# An antibody Fv against a Bacteroidales protein

An arginine on a target loop is the most distinctive residue of this site, its positively charged tip paired with aspartates of the starting antibody. The target is a Bacteroidales protein annotated as an MHC class I antigen, possibly a single domain of it. All structures and binding effects here come from computation, not from experiment.

Target: MEPRYVIILDFCIGVLNIIRLTDEEVKESEQYNDFEEYLSTWENKYGFRLNNCQWMTTENLNVYWYENGQEVSREQF

Starting Fv: VH: EVQLVESGGGVVQPGGSLRLSCAASGFTVSSYDMHWVRQAPGKGLEWVSVIFYDKGSTYYADSVKGRFSISRDDSKNSLYLQMNSLRTEDTALYYCAKESILDISSGGHMYEGMDVWGQGTTVTVSS VL: QSVLTQPPSASGTPGQRVTISCSGSSSRIGPNAVNWYQQLPGTAPKLLIYSNNKRPSGVPDRFSGSKSGTSASLAISGLQSEDEADYYCAARENSLTIVFGGGTKLTVL

In silico complex, binder last:
């Protein structure tokens, strides 16, 4: 699965970061032992503290919004 | 008793260097984020630098970036600020401060503020 | 001062309630938790409020903090002469660095 997007839950300040990787960045990530090691080089650039985050990668970005147990559009949320 | 004591301040000419020390007692320096904060005479507080407890990563205010270097020595339970290429605008009282870790069960914010400060050490940069 | 704006001064008489505002100038500051520091004349700063509205042990409950959107407020009820001090808000621009407001000199008349 290609890491096209990385999603970072930043517990330090309660922020969600959604970052789309370029083709060059995807290729660059392959030069590291694992993706977490690659992400640790981005802390200054994006202003997150990786040890205090949870993160995931995905090839496709899908976001669903819910209010009162019902799916709503982003605009209604 | 939890305590921070700064030292190493003095008078230096522009372009000079100075190294500040901060001795900690009552807690382990490497278990907390440690900060330097300065206050120019008659002015407000200015955050200067941090060293993070977990990886020892360091970050700086733009005004000092490239000139100042924060470090710690775990064997001496001490924090340091190496100041190079000093300018007259670096004249200030320099504090070290300990930052507590946020209890994430209370809302997902990790930082609890700088809860222990030293008395400060004065740096004067003057021709 | 593009990040955290405080009034330069505030005043009140003993027993009154005084508020000090702290306004963020960007969306990145607005979501972030605000701390408040008290600096009595000739002394080091003291943490007064953290995480917008929480008091450290030993801070009287007449000090309270609140936050709404990009604005935070420190309230002091039952004002006392020893409350005469400078007050600073602080917040993070990101998870790495801190900014202080310009400070508010509180005078007790």
């Amino acid at each position: 699965m290609e890491p096209r997007y990385v999603i970072i839950l930043d517990f330090c300040i309660g922020v969600l970061n959604i970052i789309r990787l370029t083709d060059e960045e995807v290729k660059e990530s392959e030069q590291y032992n694992d993706f977490e090691e690659y992400l640790s080089t981005w802390e200054n650039k994006y202003g997150f503290r990786l040890n205090n985050c949870q993160w995931m990668t995905t090839e496709n970005l899908n976001v669903y919004w819910y209010e009162n147990g019902q799916e709503v559009s982003r605009e209604q949320f | 008793e939890v305590q921070l004591v700064e030292s190493g301040g003095g008078v230096v000419q522009p372009g000079g260097s100075l190294r500040l020390s901060c001795a900690a007692s009552g807690f382990t320096v490497s278990s907390y984020d440690m900060h330097w904060v300065r206050q120019a005479p008659g002015k407000g507080l200015e955050w200067v630098s941090v060293i993070f407890y977990d990886k020892g990563s360091t970050y700086y205010a733009d005004s000092v970036k490239g000139r100042f270097s924060i470090s710690r020595d775990d064997s001496k339970n001490s924090l340091y600020l190496q100041m190079n290429s000093l300018r007259t605008e670096d004249t200030a009282l320099y504090y070290c401060a300990k930052e507590s870790i946020l209890d994430i069960s209370s809302g997902g914010h990790m930082y609890e503020g700088m809860d222990v400060w030293g008395q400060g050490t004065t740096v004067t940069v003057s021709s | 001062q593009s990040v955290l704006t405080q009034p330069p001064s505030a005043s009140g008489t003993p027993g009154q309630r005084v508020t000090i505002s702290c306004s963020g100038s960007s969306s990145r500051i607005g979501p972030n938790a605000v701390n408040w520091y008290q600096q009595l004349p000739g002394t080091a700063p003291k943490l007064l409020i953290y995480s917008n509205n929480k008091r450290p042990s030993g801070v009287p409950d007449r000090f309270s903090g609140s936050k709404s959107g990009t604005s935070a407020s420190l309230a002091i009820s039952g004002l006392q002469s020893e409350d005469e001090a400078d007050y600073y808000c602080a917040a993070r621009e990101n998870s790495l660095t801190i900014v202080f407001g310009g400070g508010t000199k509180l005078t007790v008349l």

Numbering is sequential along each chain. Binder residues are marked heavy or light, and all others belong to the target. Each design is compared with the parent sequence, meaning the best one so far.

## CDR-H3 and the loop around C12

The heavy M110R variant is predicted to lose affinity. In the parent sequence, this CDR-H3 methionine rests against C12. Arginine brings a charge to that largely nonpolar contact, but the variant cannot be placed reliably, so the cause is uncertain.

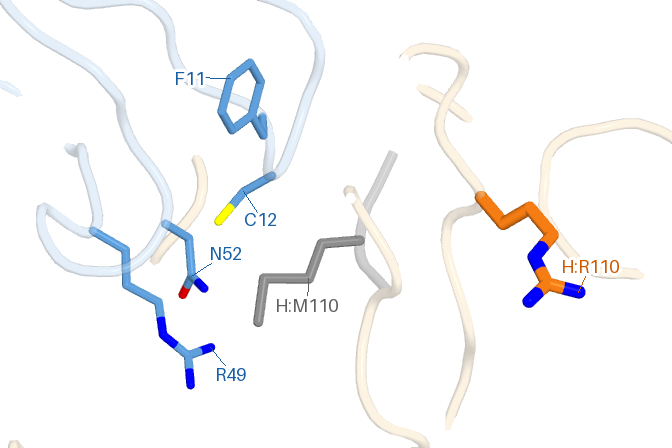
Heavy M110R is overlaid on the parent pose near F11, C12 and R49, with the old side chain gray, the new one orange and target residues blue. Here and below, any dashes link polar atoms that lie close in one sampled model; the text counts only contacts that most of the models share.

In this binder, heavy Y53D, H109K and Y111Q together reduce predicted binding. Heavy Y53 in CDR-H2 only grazes R49, as heavy H109 in CDR-H3 does F11 and C12. Heavy Y111, also in CDR-H3, lies against C12 and hydrogen-bonds to R49. Losing its ring may matter most, though no dependable pose emerges to confirm this.

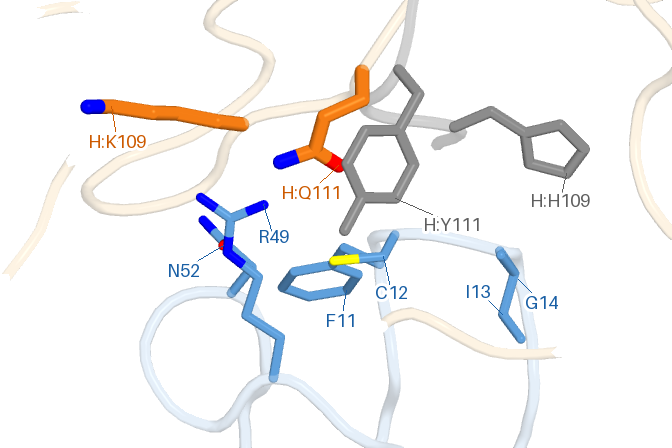
Heavy H109K and Y111Q are overlaid on the parent pose beside F11, C12 and R49.

The variant with heavy D103E, heavy H109W and light I98V is likely to bind far more avidly than the parent sequence. The larger ring of heavy W109 packs against C12, R49 and N52, with a backbone hydrogen bond to N52. Heavy Y111 also gains a backbone-to-backbone bond with C12. Heavy 103 in CDR-H3 and light 98 in CDR-L3 make no lasting contact before or after, so tryptophan is the plausible, though unisolated, cause. All three replacements are carried forward.

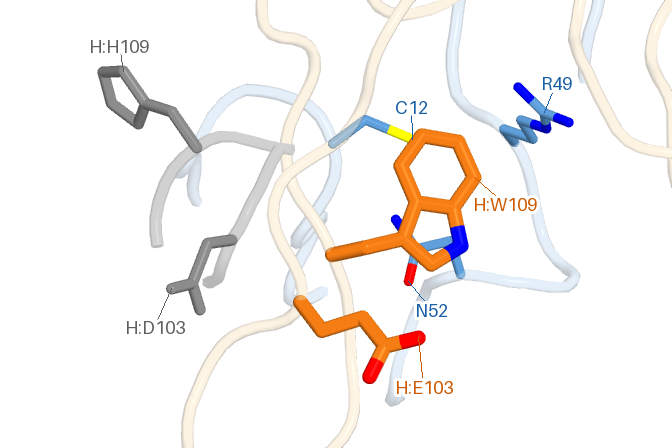
Heavy H109W and D103E appear with C12, R49 and N52, the old binder overlaid on the new pose.

## The surroundings of R49

The model suggests that heavy F52V, heavy Y53S and light R28S leave affinity far lower than before. Heavy F52 in CDR-H2 lies against R49, where an aromatic face suits the flat, charged guanidinium group. Heavy Y53 merely brushes R49, and light R28 in CDR-L1 brushes N17 and Y46. The variant has no trustworthy pose, but removing both rings may leave R49 poorly supported.

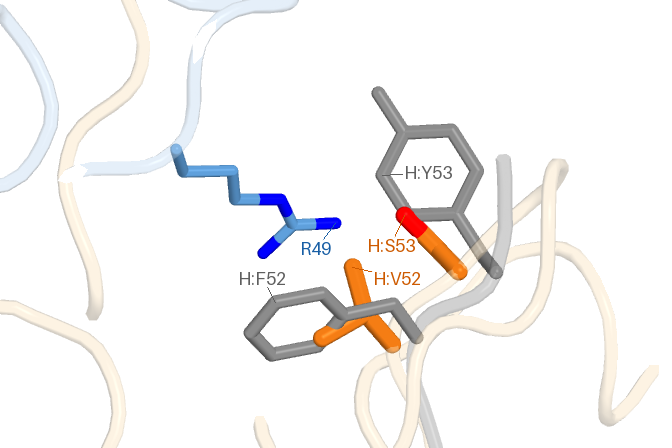
Heavy F52V and Y53S are overlaid on the parent pose next to R49.

If heavy D33L, heavy Y59K and light S95N are introduced, binding is expected to suffer greatly. Heavy D33 in CDR-H1 forms a salt bridge with R49, which leucine cannot do. Light S95 in CDR-L3 hydrogen-bonds to D10 and the G47 backbone while nestling against C12 and F48. Heavy Y59 in CDR-H2 just skims the helical E43 and N44. With the new pose uncertain, either of the first two positions could account for the loss. The parent sequence stays.

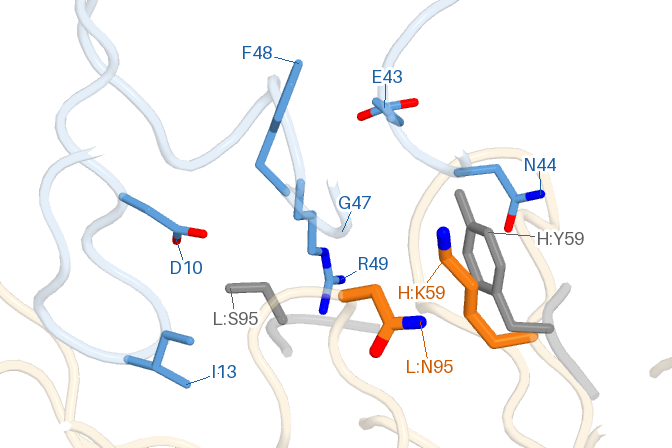
Light S95N and heavy Y59K are overlaid on the parent pose among D10, E43, N44, G47 and F48.

## Aromatic side chains in the CDR3 loops

For heavy Y59F, W109P and Y111D, the computed change in binding is a decrease. Heavy F59 still skims N44. Proline at heavy 109 meets G14 in place of C12, R49 and N52, and aspartate at heavy 111 holds no steady contact. Heavy K55 leaves N51 and heavy I104 leaves F11. New contacts from heavy M110 to F11 and N52, and from light R92 to C12, apparently cannot make up for the missing CDR-H3 rings.

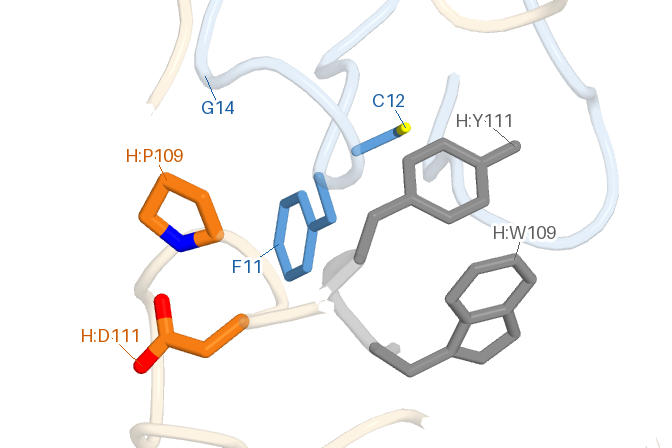
Heavy W109P and Y111D appear with F11, C12 and G14, the old binder overlaid on the new pose.

The light R92Y variant is predicted to gain affinity. Both residues at this CDR-L3 position pack against I13, and a tyrosine ring is probably a better partner for that hydrophobic side chain than a charged arginine. The gain comes even though heavy W109 loses its contact with C12. This design becomes the parent sequence.

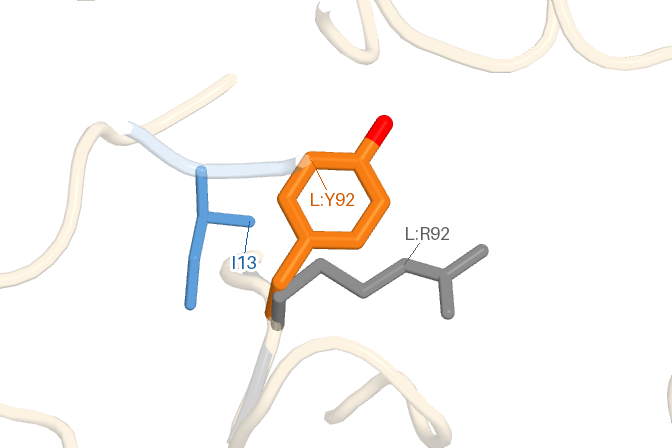
Light R92Y is shown beside I13.

In this binder, heavy W109F leaves modelled binding essentially unaltered. Phenylalanine keeps the packing against R49 and N52 and the backbone hydrogen bond to N52, which suggests that a smaller aromatic ring can do the same job. The parent sequence retains tryptophan.

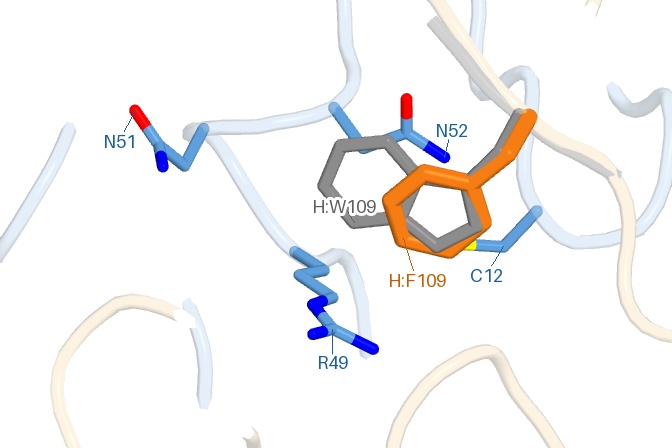
Heavy W109F is shown with C12, R49, N51 and N52.

The variant with heavy D54Q, heavy Y111F and light R28T is likely to bind far less avidly than the parent sequence. Heavy D54 in CDR-H2 forms a salt bridge with R49 and a hydrogen bond to N51, whereas light R28 hardly reaches Y46. Glutamine removes the charge, and phenylalanine removes the hydroxyl that heavy Y111 can offer R49. No reliable pose results, but weakened polar pairing with R49 is a reasonable inference.

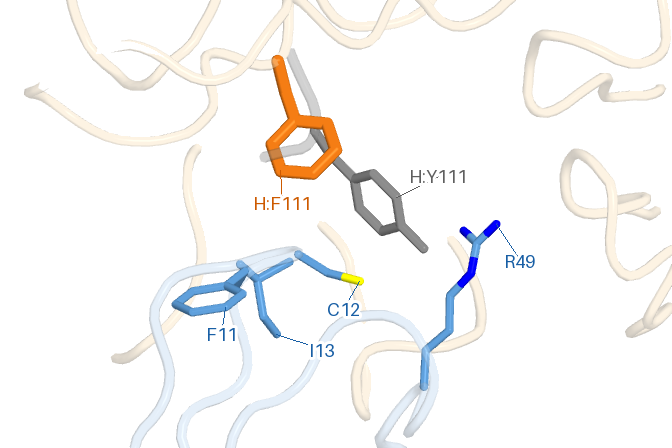
Heavy Y111F is overlaid on the parent pose near C12, I13 and R49.

## F11, I13 and D10

The model suggests that heavy I104L, M110R and E112I, with light P31R, leave affinity higher than before. In CDR-H3, heavy L104 packs against F11 as isoleucine did. Heavy M110 only grazed F11 and C12, whereas arginine hydrogen-bonds to the F11 backbone and lies along I13. Heavy 112 in CDR-H3 and light 31 in CDR-L1 make no lasting contact with either residue.

Heavy M110R alone lowered predicted affinity in the starting sequence. Its surroundings, now including heavy W109, may suit it better, or the accompanying replacements may supply the gain. All four enter the parent sequence.

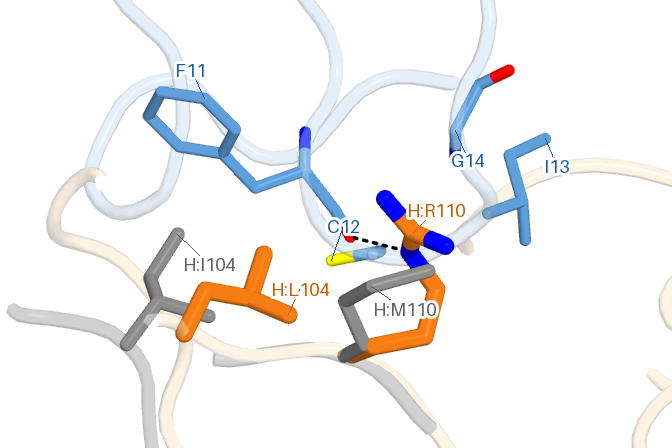
Heavy M110R and I104L are shown with F11, C12, I13 and G14.

If light S95R is introduced, the predicted verdict is a severe impairment of binding. Serine fits against C12 and F48 while bonding to D10 and G47. Arginine might seem a good partner for the acidic D10, yet the variant finds no convincing pose. The space probably calls for a small side chain, which would also fit the earlier design containing light S95N.

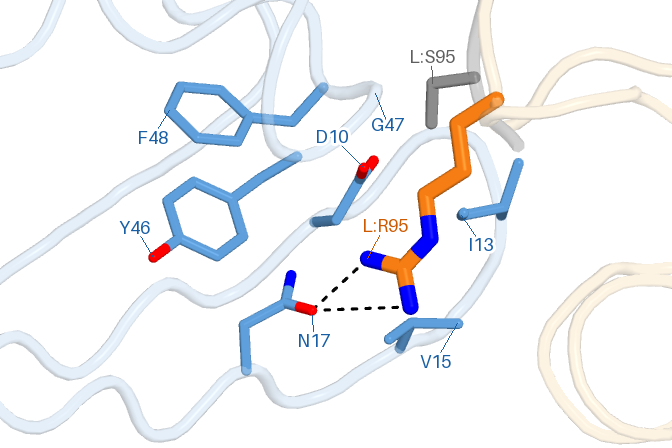
Light S95R is shown among D10, I13, G47 and F48.

## The loop from G47 to N52

For heavy F52I, R110Y and Y111F, computed binding shows a large decrease. These replacements remove the ring beside R49, the arginine that bonds to the F11 backbone, and the tyrosine hydroxyl. The variant cannot be positioned with confidence, and the share of each replacement is unknown.

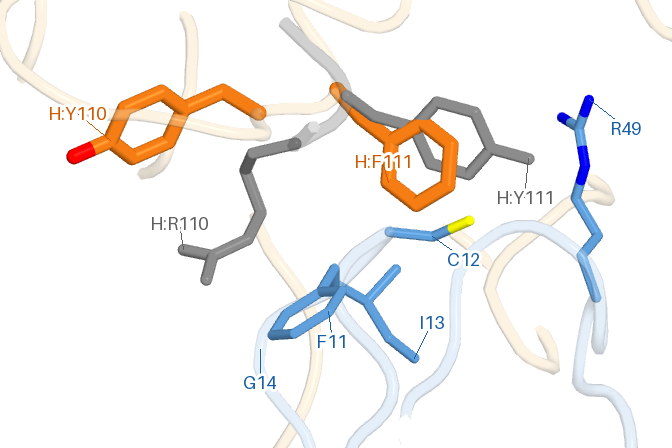
Heavy Y111F and R110Y are overlaid on the parent pose near F11, I13 and R49.

The variant with heavy F52M, heavy G108T and light L96F is predicted to lose much of its affinity. Methionine still packs against R49, and light F96 in CDR-L3 adds R49 to the G47 contact that leucine made. In CDR-H3, heavy G108 only brushed F11 and N52, but threonine presses against F11, as heavy W109 now does too. Meanwhile heavy L104 leaves F11, and the backbone hydrogen bonds from heavy W109 to N52 and heavy R110 to F11 disappear. Replacing the flexible glycine may reshape the loop, at a cost that extra packing does not repay.

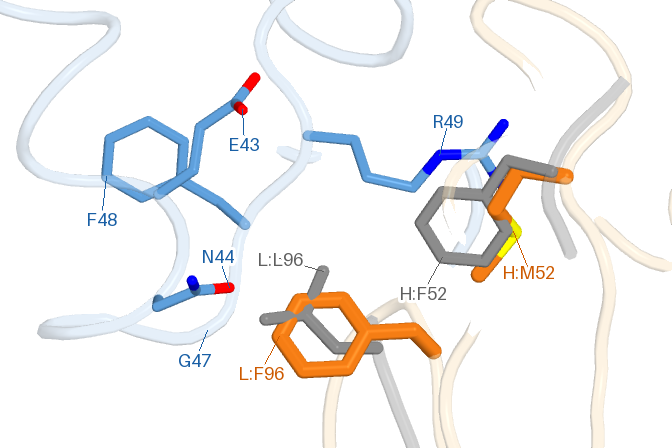
Light L96F and heavy F52M are shown with G47, F48 and R49.

In this binder, heavy F52W, heavy G108T and light N94Y sharply reduce predicted binding. Each adds bulk: at the R49 contact, beside F11 and N52, and where light N94 in CDR-L3 rests on G47. Crowding is plausible, but there is no dependable pose to show it.

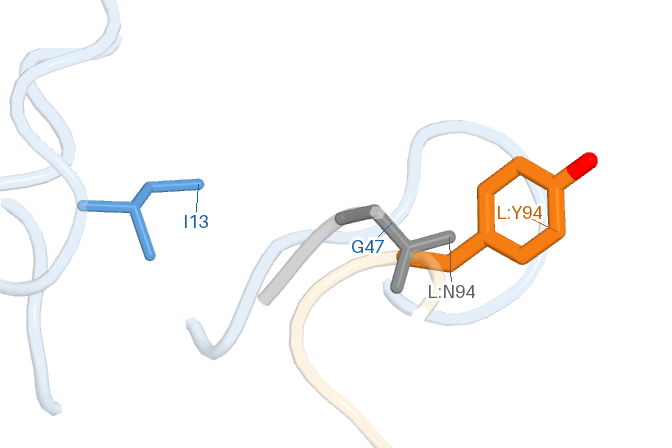
Light N94Y is shown near I13 and G47.

The variant with heavy D33W, G108S and W109N, plus light S95R, is likely to bind far less avidly than the parent sequence. It gives up an acidic partner of R49, the loop glycine, and the ring that in the parent sequence lies against C12, R49 and N52. Its pose is unresolved, and light S95R, very costly by itself, could be explanation enough.

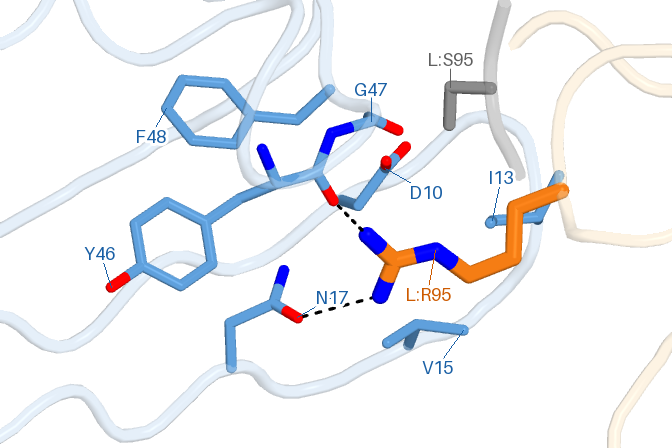
Light S95R is shown with D10, Y46, G47 and F48.

## The whole interface

The best design carries heavy D103E, I104L, H109W, M110R and E112I with light P31R, R92Y and I98V. It is predicted to bind far better than the starting Fv, through a confidently modelled interface.

Final Fv: VH: EVQLVESGGGVVQPGGSLRLSCAASGFTVSSYDMHWVRQAPGKGLEWVSVIFYDKGSTYYADSVKGRFSISRDDSKNSLYLQMNSLRTEDTALYYCAKESILELSSGGWRYIGMDVWGQGTTVTVSS VL: QSVLTQPPSASGTPGQRVTISCSGSSSRIGRNAVNWYQQLPGTAPKLLIYSNNKRPSGVPDRFSGSKSGTSASLAISGLQSEDEADYYCAAYENSLTVVFGGGTKLTVL

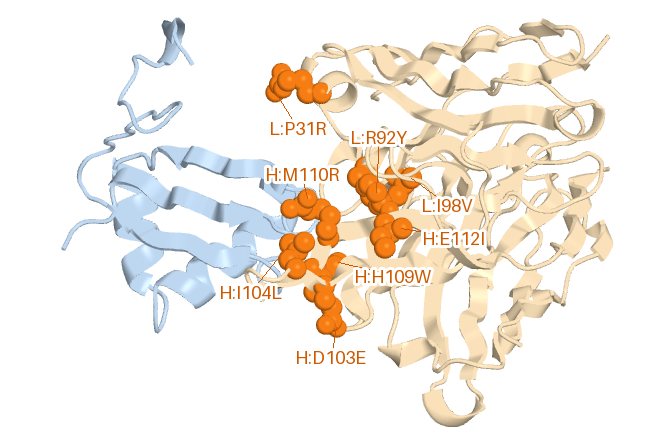
The final complex has the target in pale blue, the binder in pale orange and the side chains that differ from the start as orange spheres.

The predictions favor surrounding R49 with acids at heavy 33 and 54 and aromatic rings at heavy 52, 109 and 111. Tryptophan and phenylalanine serve about equally at heavy 109, while tyrosine at heavy 111 bonds to both R49 and the C12 backbone. Along the loop from F11 to I13, they favor an aliphatic residue at heavy 104 and tyrosine at light 92, and accommodate arginine at heavy 110 in the final context. Light 95 is best left as a small serine near D10, flanked by asparagine and leucine against G47.

The clearest thing to avoid is arginine at light 95. Every design that replaces heavy D33, F52, D54, G108 or Y111 also has lower predicted affinity, although those positions change only in combination, so the case for preserving each one is less direct.